A phenylalanine flanked by glycines marks one edge of a site formed by β-strands on Small protein A (TmRNA-binding) from Beggiatoa.

The target sequence is: MIRHFFLTLVFMFGLTACGGSPINQANYDKIADDMPYSEVVKILGEPTRKDSSGINVGGFGLSGTEAEWEVEGIKINVVFVNDKVKIKNFKKQ

The starting design, a 66-residue helical minibinder, is: SPEAERIIREIIEYAEATARLIREFIEEIAKGEDDSESNEKKMRLLFAIIKNIPKILELIHELLQQ

The two are predicted to dock like this:
């Protein structure tokens, strides 16, 4: 009946809201110095924005990545050098 | 040649800008602060330094084509 359909929809919306975002303080605290980018993505998911630059000359490589994860009210930024975490920042808005 | 002169000037400008960024970065690190504002500044400075290195090398390569 129509009543069961509405209760089912409300339950499904409630479950979605209860899941929360992986972009939070607890997951930020799991990010360690020298952690590879791929491991950070396992914790936080794919970044909202990412900017990379680098050079590879004669076996010397230098790469930099700035990645940002943003949801309502929270922003996490991480700078990677040669695929490893060097600086992280948590900002609550 | 005028073209080579332009390229050399750009290399020097980028090198000077990069040296200033490195000084600012070292000074910020030396403060020993670990708040959001300091971390944002450190990130901005470090990434700007990293972005300048390839640009200088590209200009050097271009100069060698003269």
């Amino acid at each position: 009946m129509i009543r069961h359909f509405f209760l089912t929809l409300v339950f499904m919306f409630g479950l979605t809201a209860c899941g929360g975002s992986p972009i939070n303080q607890a997951n930020y605290d799991k990010i360690a110095d020298d952690m590879p980018y791929s491991e950070v993505v396992k914790i936080l998911g794919e970044p909202t924005r990412k900017d990379s630059s680098g050079i590879n000359v004669g076996g010397f490589g230098l790469s930099g990545t700035e990645a940002e994860w943003e949801v309502e009210g929270i922003k996490i930024n991480v700078v990677f050098v040669n695929d490893k975490v060097k600086i992280k920042n948590f900002k609550k808005q | 040649s005028p073209e080579a002169e332009r390229i050399i000037r750009e290399i020097i400008e980028y090198a000077e800008a990069t040296a200033r960024l490195i000084r600012e970065f070292i000074e910020e690190i030396a403060k020993g602060e670990d708040d959001s504002e300091s971390n944002e500044k450190k990130m901005r400075l470090l990434f700007a330094i990293i972005k300048n290195i390839p640009k200088i090398l590209e200009l050097i390569h271009e100069l060698l084509q003269q």

All structures and binding outcomes here come from computation, not measurement.

At the start, the binder lays its second helix across the strands. Its S36, N39 and E40 meet target N89 and K91, while its M43 and L46 rest around target I87. Its F47, I50 and K51 cover the area around target D51 and G64, and its P54 and L57 reach target I55. Each step alters the working design, meaning the best so far, and a numbered position always belongs to the binder.

Q: With N to S at position 39 and L to M at position 57, is predicted binding better, worse or the same?

A: Worse. Binder N39 originally lies against target N89, and binder L57 against target I55. The variant cannot be placed reliably on the target, so its contacts are unknown and neither substitution can be singled out.

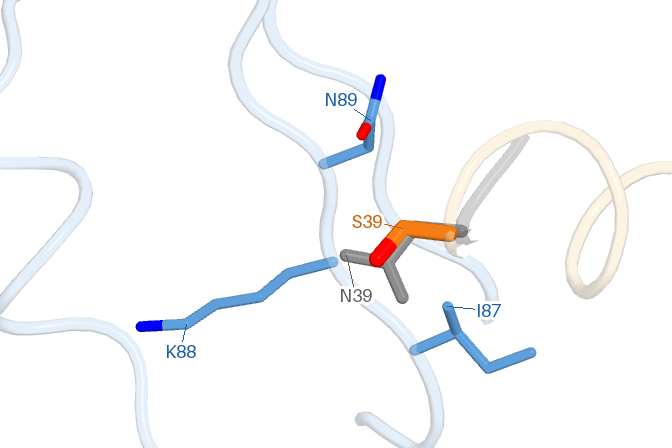
N to S at position 39 near target I87, K88 and N89, with the old side chain gray, the new one orange and target residues blue. Throughout, dashed lines are the polar contacts of just the one model drawn; the text counts only contacts that most of the models share.

Q: Would L to V at position 46, K to Y at position 51 and L to Y at position 57 tighten or loosen the modelled grip?

A: Loosen it. No dependable bound structure emerges. Valine may fall short of target I87, which binder L46 touches, and tyrosine cannot reproduce the salt bridge from binder K51 to target D51.

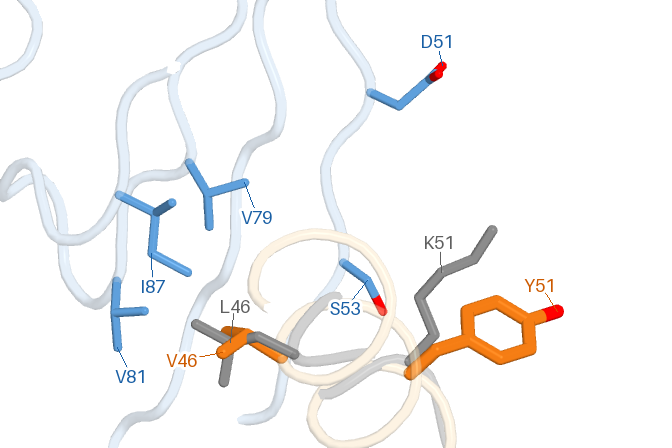
L to V at position 46 and K to Y at position 51, with target D51, S53 and I87.

Q: Do D to S at position 35, M to L at position 43 and I to H at position 50 make this a better binder in the prediction?

A: No, a far worse one. Binder D35 only grazes the target, but binder M43 spreads over target N77 to V79 and I87 to N89, and binder I50 covers target G64. Reshaping one nonpolar contact and making the other more polar may spoil the fit, though the variant's placement is uncertain.

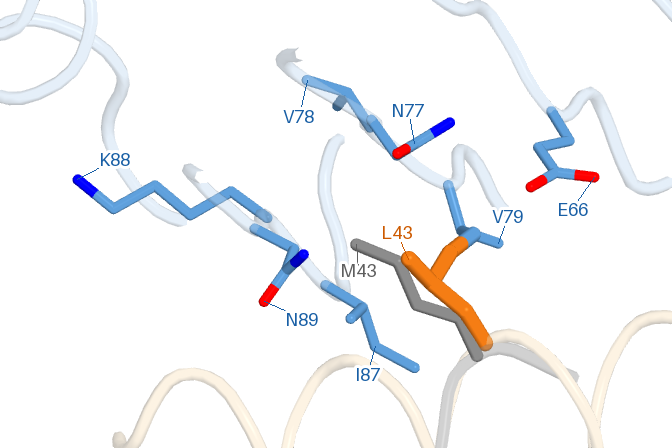
M to L at position 43, with target N77, V79, I87 and N89.

Q: How does predicted binding compare with the working design's after F to E at position 25 and I to D at position 50?

A: It is far worse. Binder F25, on the first helix, brushes target I87, and binder I50 sits on target G64. Both become charged, and burying a carboxylate without a partner is costly. That is a plausible cause, with no trustworthy complex to confirm it.

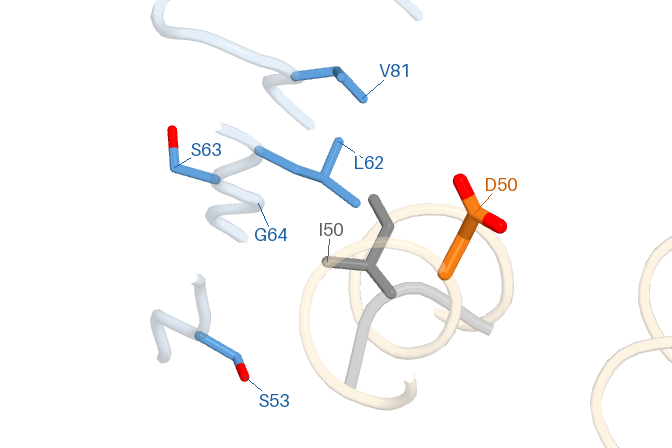
I to D at position 50, laid onto the earlier design's pose, with target L62, G64 and V81.

Q: Would F to Y at position 47, K to L at position 51 and L to I at position 57 strengthen or weaken the computed hold?

A: Weaken it greatly. Binder F47 lies across target D51, S52 and G64 to E66, where an added hydroxyl may fit poorly. Leucine also removes the charge that pairs with target D51. The variant has no clear binding arrangement, so the blame cannot be divided.

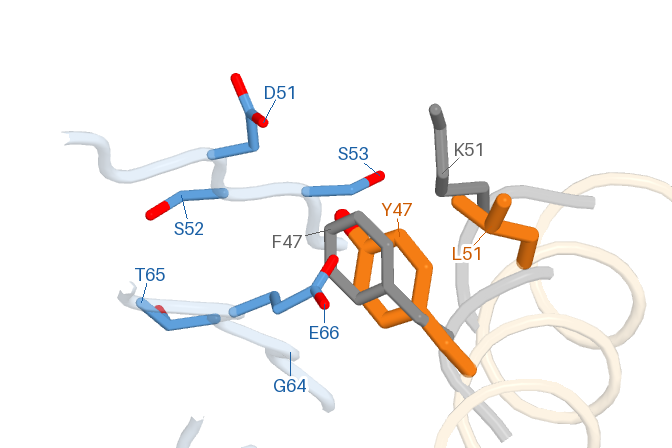
F to Y at position 47 and K to L at position 51, with target D51, S53, G64 and E66.

Q: Is a better binder expected from F to L at position 25, S to V at position 36 and P to L at position 54?

A: No, a worse one. Valine lacks the hydroxyl with which binder S36 can hydrogen-bond to target N89. Binder P54 rests on target G54 and I55, but how leucine behaves there is unclear, because the new complex is too uncertain to read.

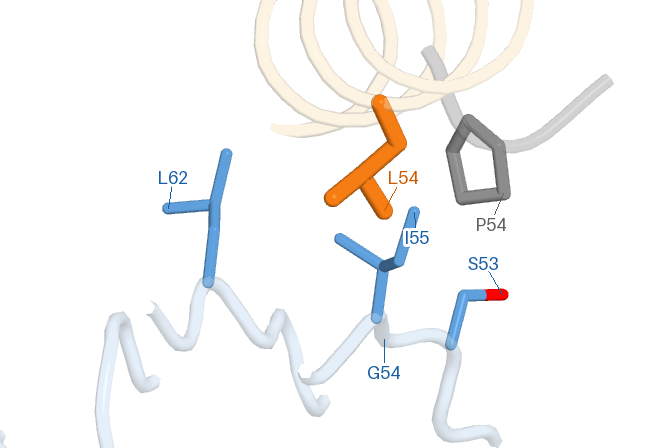
P to L at position 54, with target G54, I55 and L62.

Q: Is a variant with S to T at position 36, N to M at position 39 and K to E at position 51 predicted to bind better, worse or the same?

A: Far worse. Binder S36 and N39 both contact target N89, and both change. Glutamate at position 51 also sets a negative charge beside target D51. Repulsion is a reasonable inference, although no reliable structure shows it.

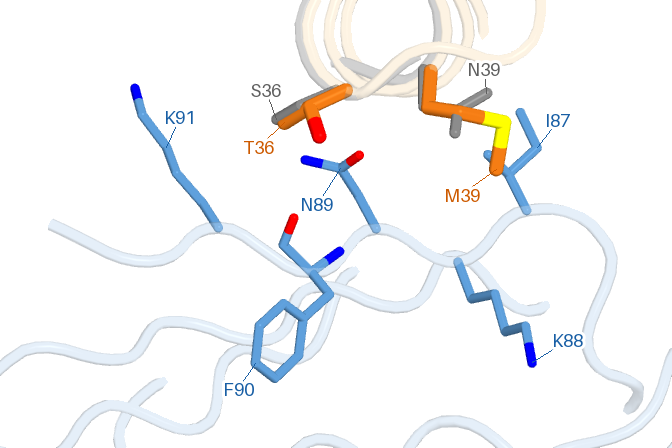
N to M at position 39 and S to T at position 36, laid onto the earlier design's pose, with target I87 to K91.

Q: Would D to G at position 35, E to R at position 40 and K to E at position 51 tighten or loosen the predicted grip?

A: Loosen it sharply. Binder E40 pairs with target K91 and binder K51 with target D51, so each reversal probably turns attraction into repulsion. Glycine may also make the binder's loop more mobile. The variant finds no convincing seat on the target.

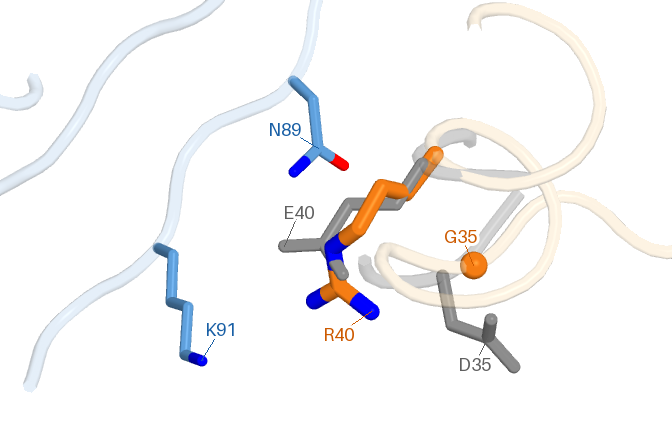
E to R at position 40 and D to G at position 35, with target N89 and K91.

Q: Do P to I at position 54 and L to I at position 57 make this a better binder in the model?

A: Yes, a far better one, and it becomes the working design. Binder I54 keeps proline's contacts with target G54 and I55 and adds target S53 and L62. Binder I57 holds target I55 and reaches target F60, while binder L46 gains target V79 and V81.

Isoleucine probably fills this nonpolar patch more fully, and it restores a backbone NH for helical hydrogen bonding, though the two substitutions are not separated here. The gain comes even though binder F47 leaves target S52, binder I50 leaves target G64 and the salt bridge to target D51 breaks, so that bridge appears dispensable.

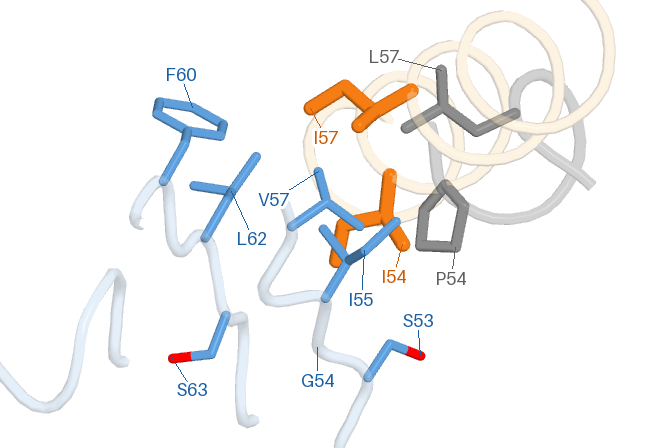
P to I at position 54 and L to I at position 57, with target S53, I55, F60 and L62.

Q: With M to Q at position 43 and L to I at position 46, is computed binding better, worse or the same?

A: Far worse. Binder M43 and L46 share the nonpolar surface around target V79 and I87. Glutamine brings a polar amide to it, and isoleucine branches closer to the backbone. Either could disturb the packing, but the variant's position on the target is unresolved.

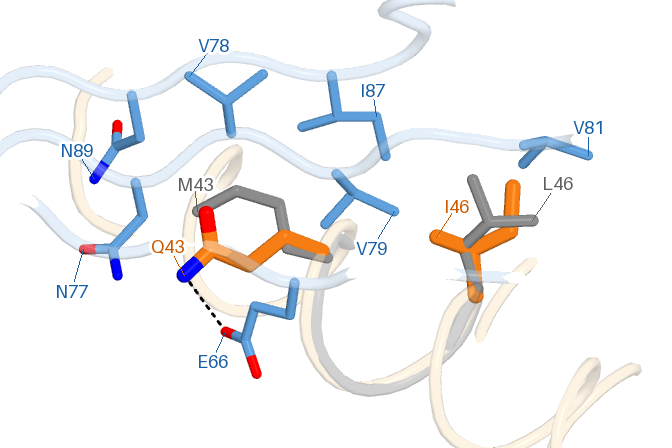
M to Q at position 43 and L to I at position 46, with target V79, V81 and I87.

Q: Would S to Y at position 36, H to Y at position 61 and Q to N at position 65 tighten or loosen the expected grip?

A: Tighten it, and all three carry forward. Binder Y36 lies against target N89 and K91 and hydrogen-bonds to that N89 through its own backbone. Binder Y61 settles onto target V57, which histidine only skimmed, while position 65 makes no lasting contact either way. The added packing may outweigh the lost salt bridge between binder E40 and target K91.

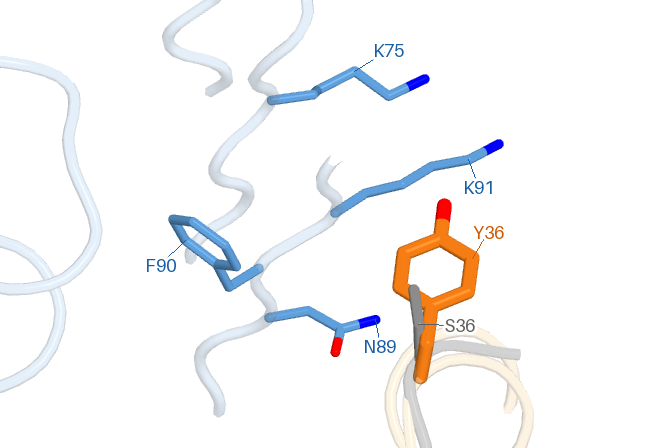
S to Y at position 36, with target N89, F90 and K91.

Q: Do R to S at position 9, Y to S at position 36 and M to G at position 43 improve predicted binding?

A: Yes, they do, and this is the new working design. Binder S36 hydrogen-bonds to target N89 and the backbone of target F90, while position 9 has no steady contact. Binder G43 gives up methionine's broad packing and scarcely meets target V79 and I87. Binder K42 takes over target I87 from binder F25 and L46, and that leucine gains target K86. Removing bulk may let the helix settle differently, but the contacts do not show that glycine itself helps.

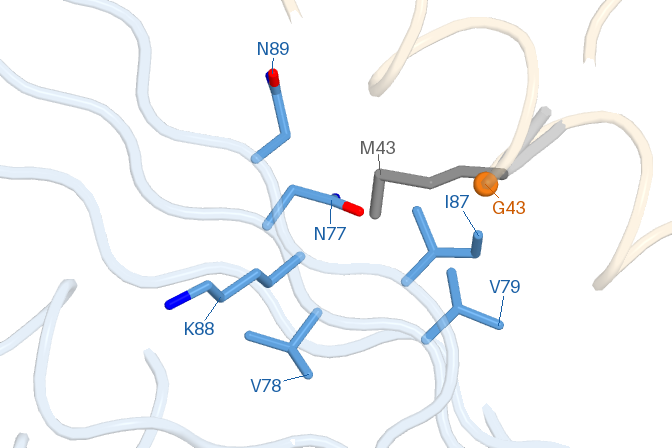
M to G at position 43, with target N77, V79, I87 and N89.

Q: How does a variant with I to P at position 54 and Y to H at position 61 compare in modelled binding?

A: It is far worse. Proline keeps target G54 and I55 but loses target S53 and L62, and histidine drifts off target V57. Binder L46 also loses target K86, although binder F47 regains target S52. Thinner packing toward this end of the helix is the likely cause.

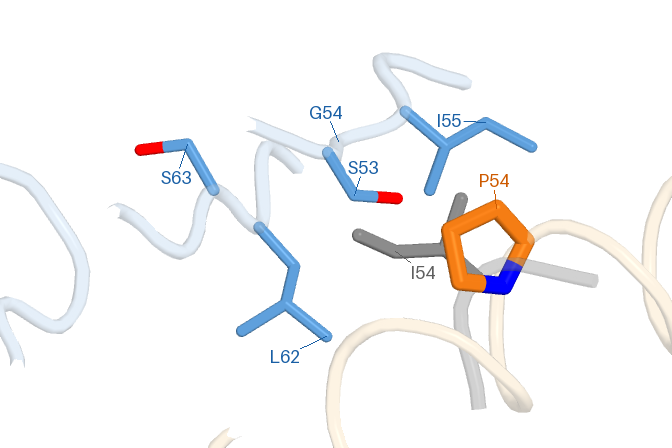
I to P at position 54, with target S53, G54, I55 and L62.

Q: Would N to K at position 39, F to N at position 47 and E to K at position 58 tighten or loosen the computed grip?

A: Loosen it greatly. Binder K39 still touches target N89, binder K58 leans on target I55, and the salt bridge to target D51 returns. Binder N47, however, trades the ring's spread over target D51 and G64 to E66 for a hydrogen bond to target E66. Glycine leaves a flat surface that suits an aromatic ring, so this loss is the leading suspect.

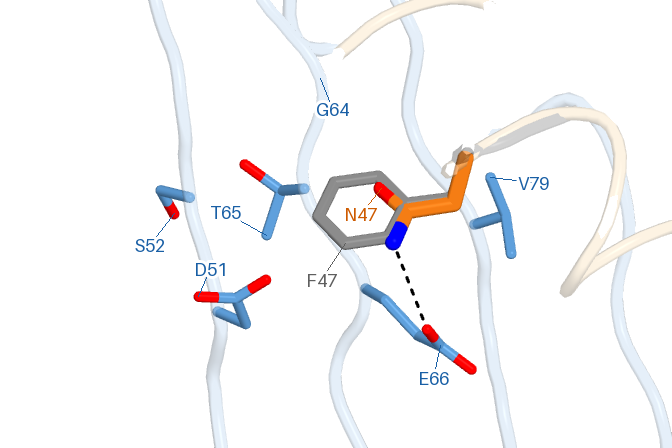
F to N at position 47, with target D51, G64, T65 and E66.

Q: Do N to L at position 39, E to S at position 40 and I to M at position 57 make this a better binder in the prediction?

A: No, it is about the same, and the working design stays. Positions 39 and 40 meet target N89 much as before. Binder M57 keeps target I55 and touches target F60, which I57 no longer reaches in the working design. These contacts and small shifts elsewhere bring no clear gain.

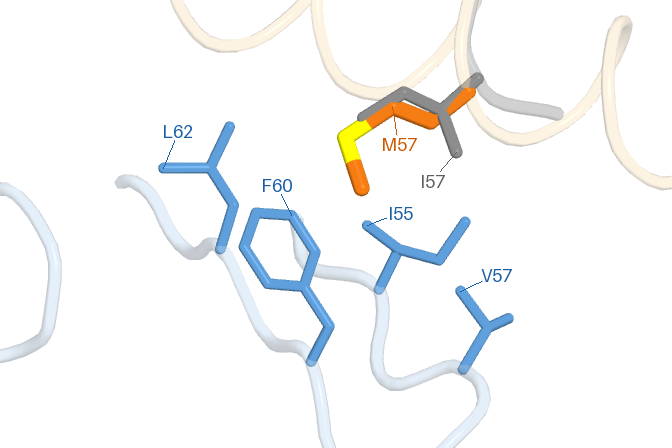
I to M at position 57, with target I55, V57, F60 and L62.

Q: With F to D at position 47, I to Q at position 50 and Y to S at position 61, is expected binding better, worse or the same?

A: Far worse. Binder F47 covers the area around target G64, binder I50 now sits on target L62 and V81, and binder Y61 rests on target V57. More polar replacements probably suit these surfaces poorly, and aspartate may repel target D51 and E66. No credible complex is available to check this.

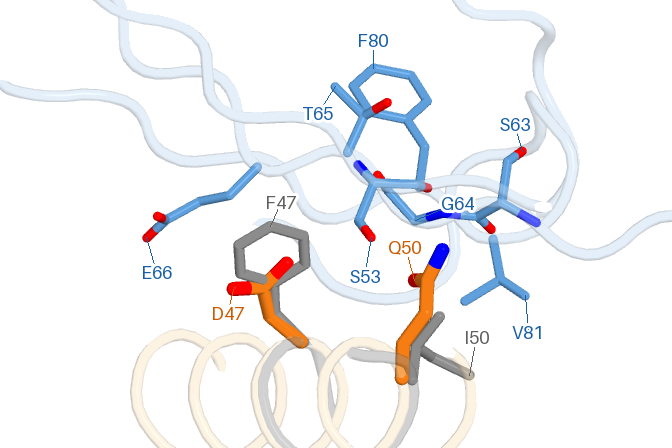
F to D at position 47 and I to Q at position 50, laid onto the earlier design's pose, with target G64, E66 and V81.

Q: Would E to I at position 13 and Y to H at position 61 tighten or loosen the predicted grip?

A: Neither, likely, so the working design is kept. Position 13 has no stable target contact. Histidine here lies on target V57 as tyrosine does, and binder E58 gains target I55. Since histidine is tolerated, the large loss when it accompanies I to P at position 54 probably comes mainly from the proline.

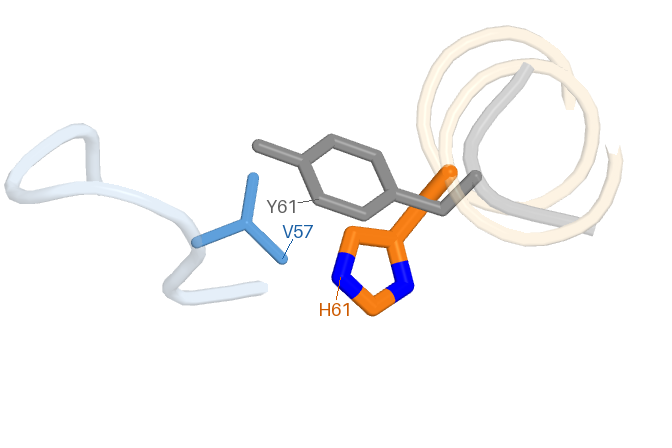
Y to H at position 61, with target V57.

The best design overall is the current working design: SPEAERIISEIIEYAEATARLIREFIEEIAKGEDDSESNEKKGRLLFAIIKNIIKIIELIYELLNQ

It differs from the start by carrying S9, G43, I54, I57, Y61 and N65. It is predicted to bind far better, and its interface is modelled with confidence.

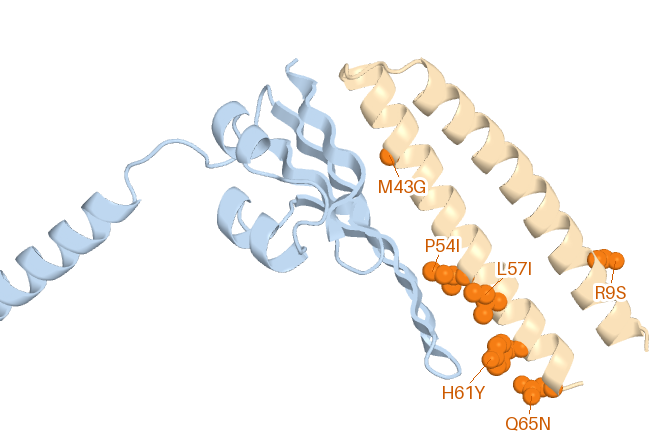
The whole final complex, with the target pale blue, the binder pale orange and side chains that differ from the start as orange spheres.

For this target, the predictions favor a helix that lays a continuous nonpolar face across the strands. Binder L46 and I50 supply aliphatic packing around target V79, V81 and L62, and binder F47 puts an aromatic ring over target G64. Binder I53, I54 and I57 cover target L62 and I55, with the strongest case for isoleucine over proline at position 54. At one end, binder S36 offers a small hydrogen-bonding side chain to target N89 and F90, with binder N39 and K42 packing nearby. At the other, either tyrosine or histidine at position 61 can meet target V57.

Positions 39, 40 and 57 allow some variation, and position 43 can do without a side chain. Although the evidence comes from combined substitutions, the predictions disfavor polar or charged residues at positions 47 and 50, proline at position 54, and a negative charge facing target D51.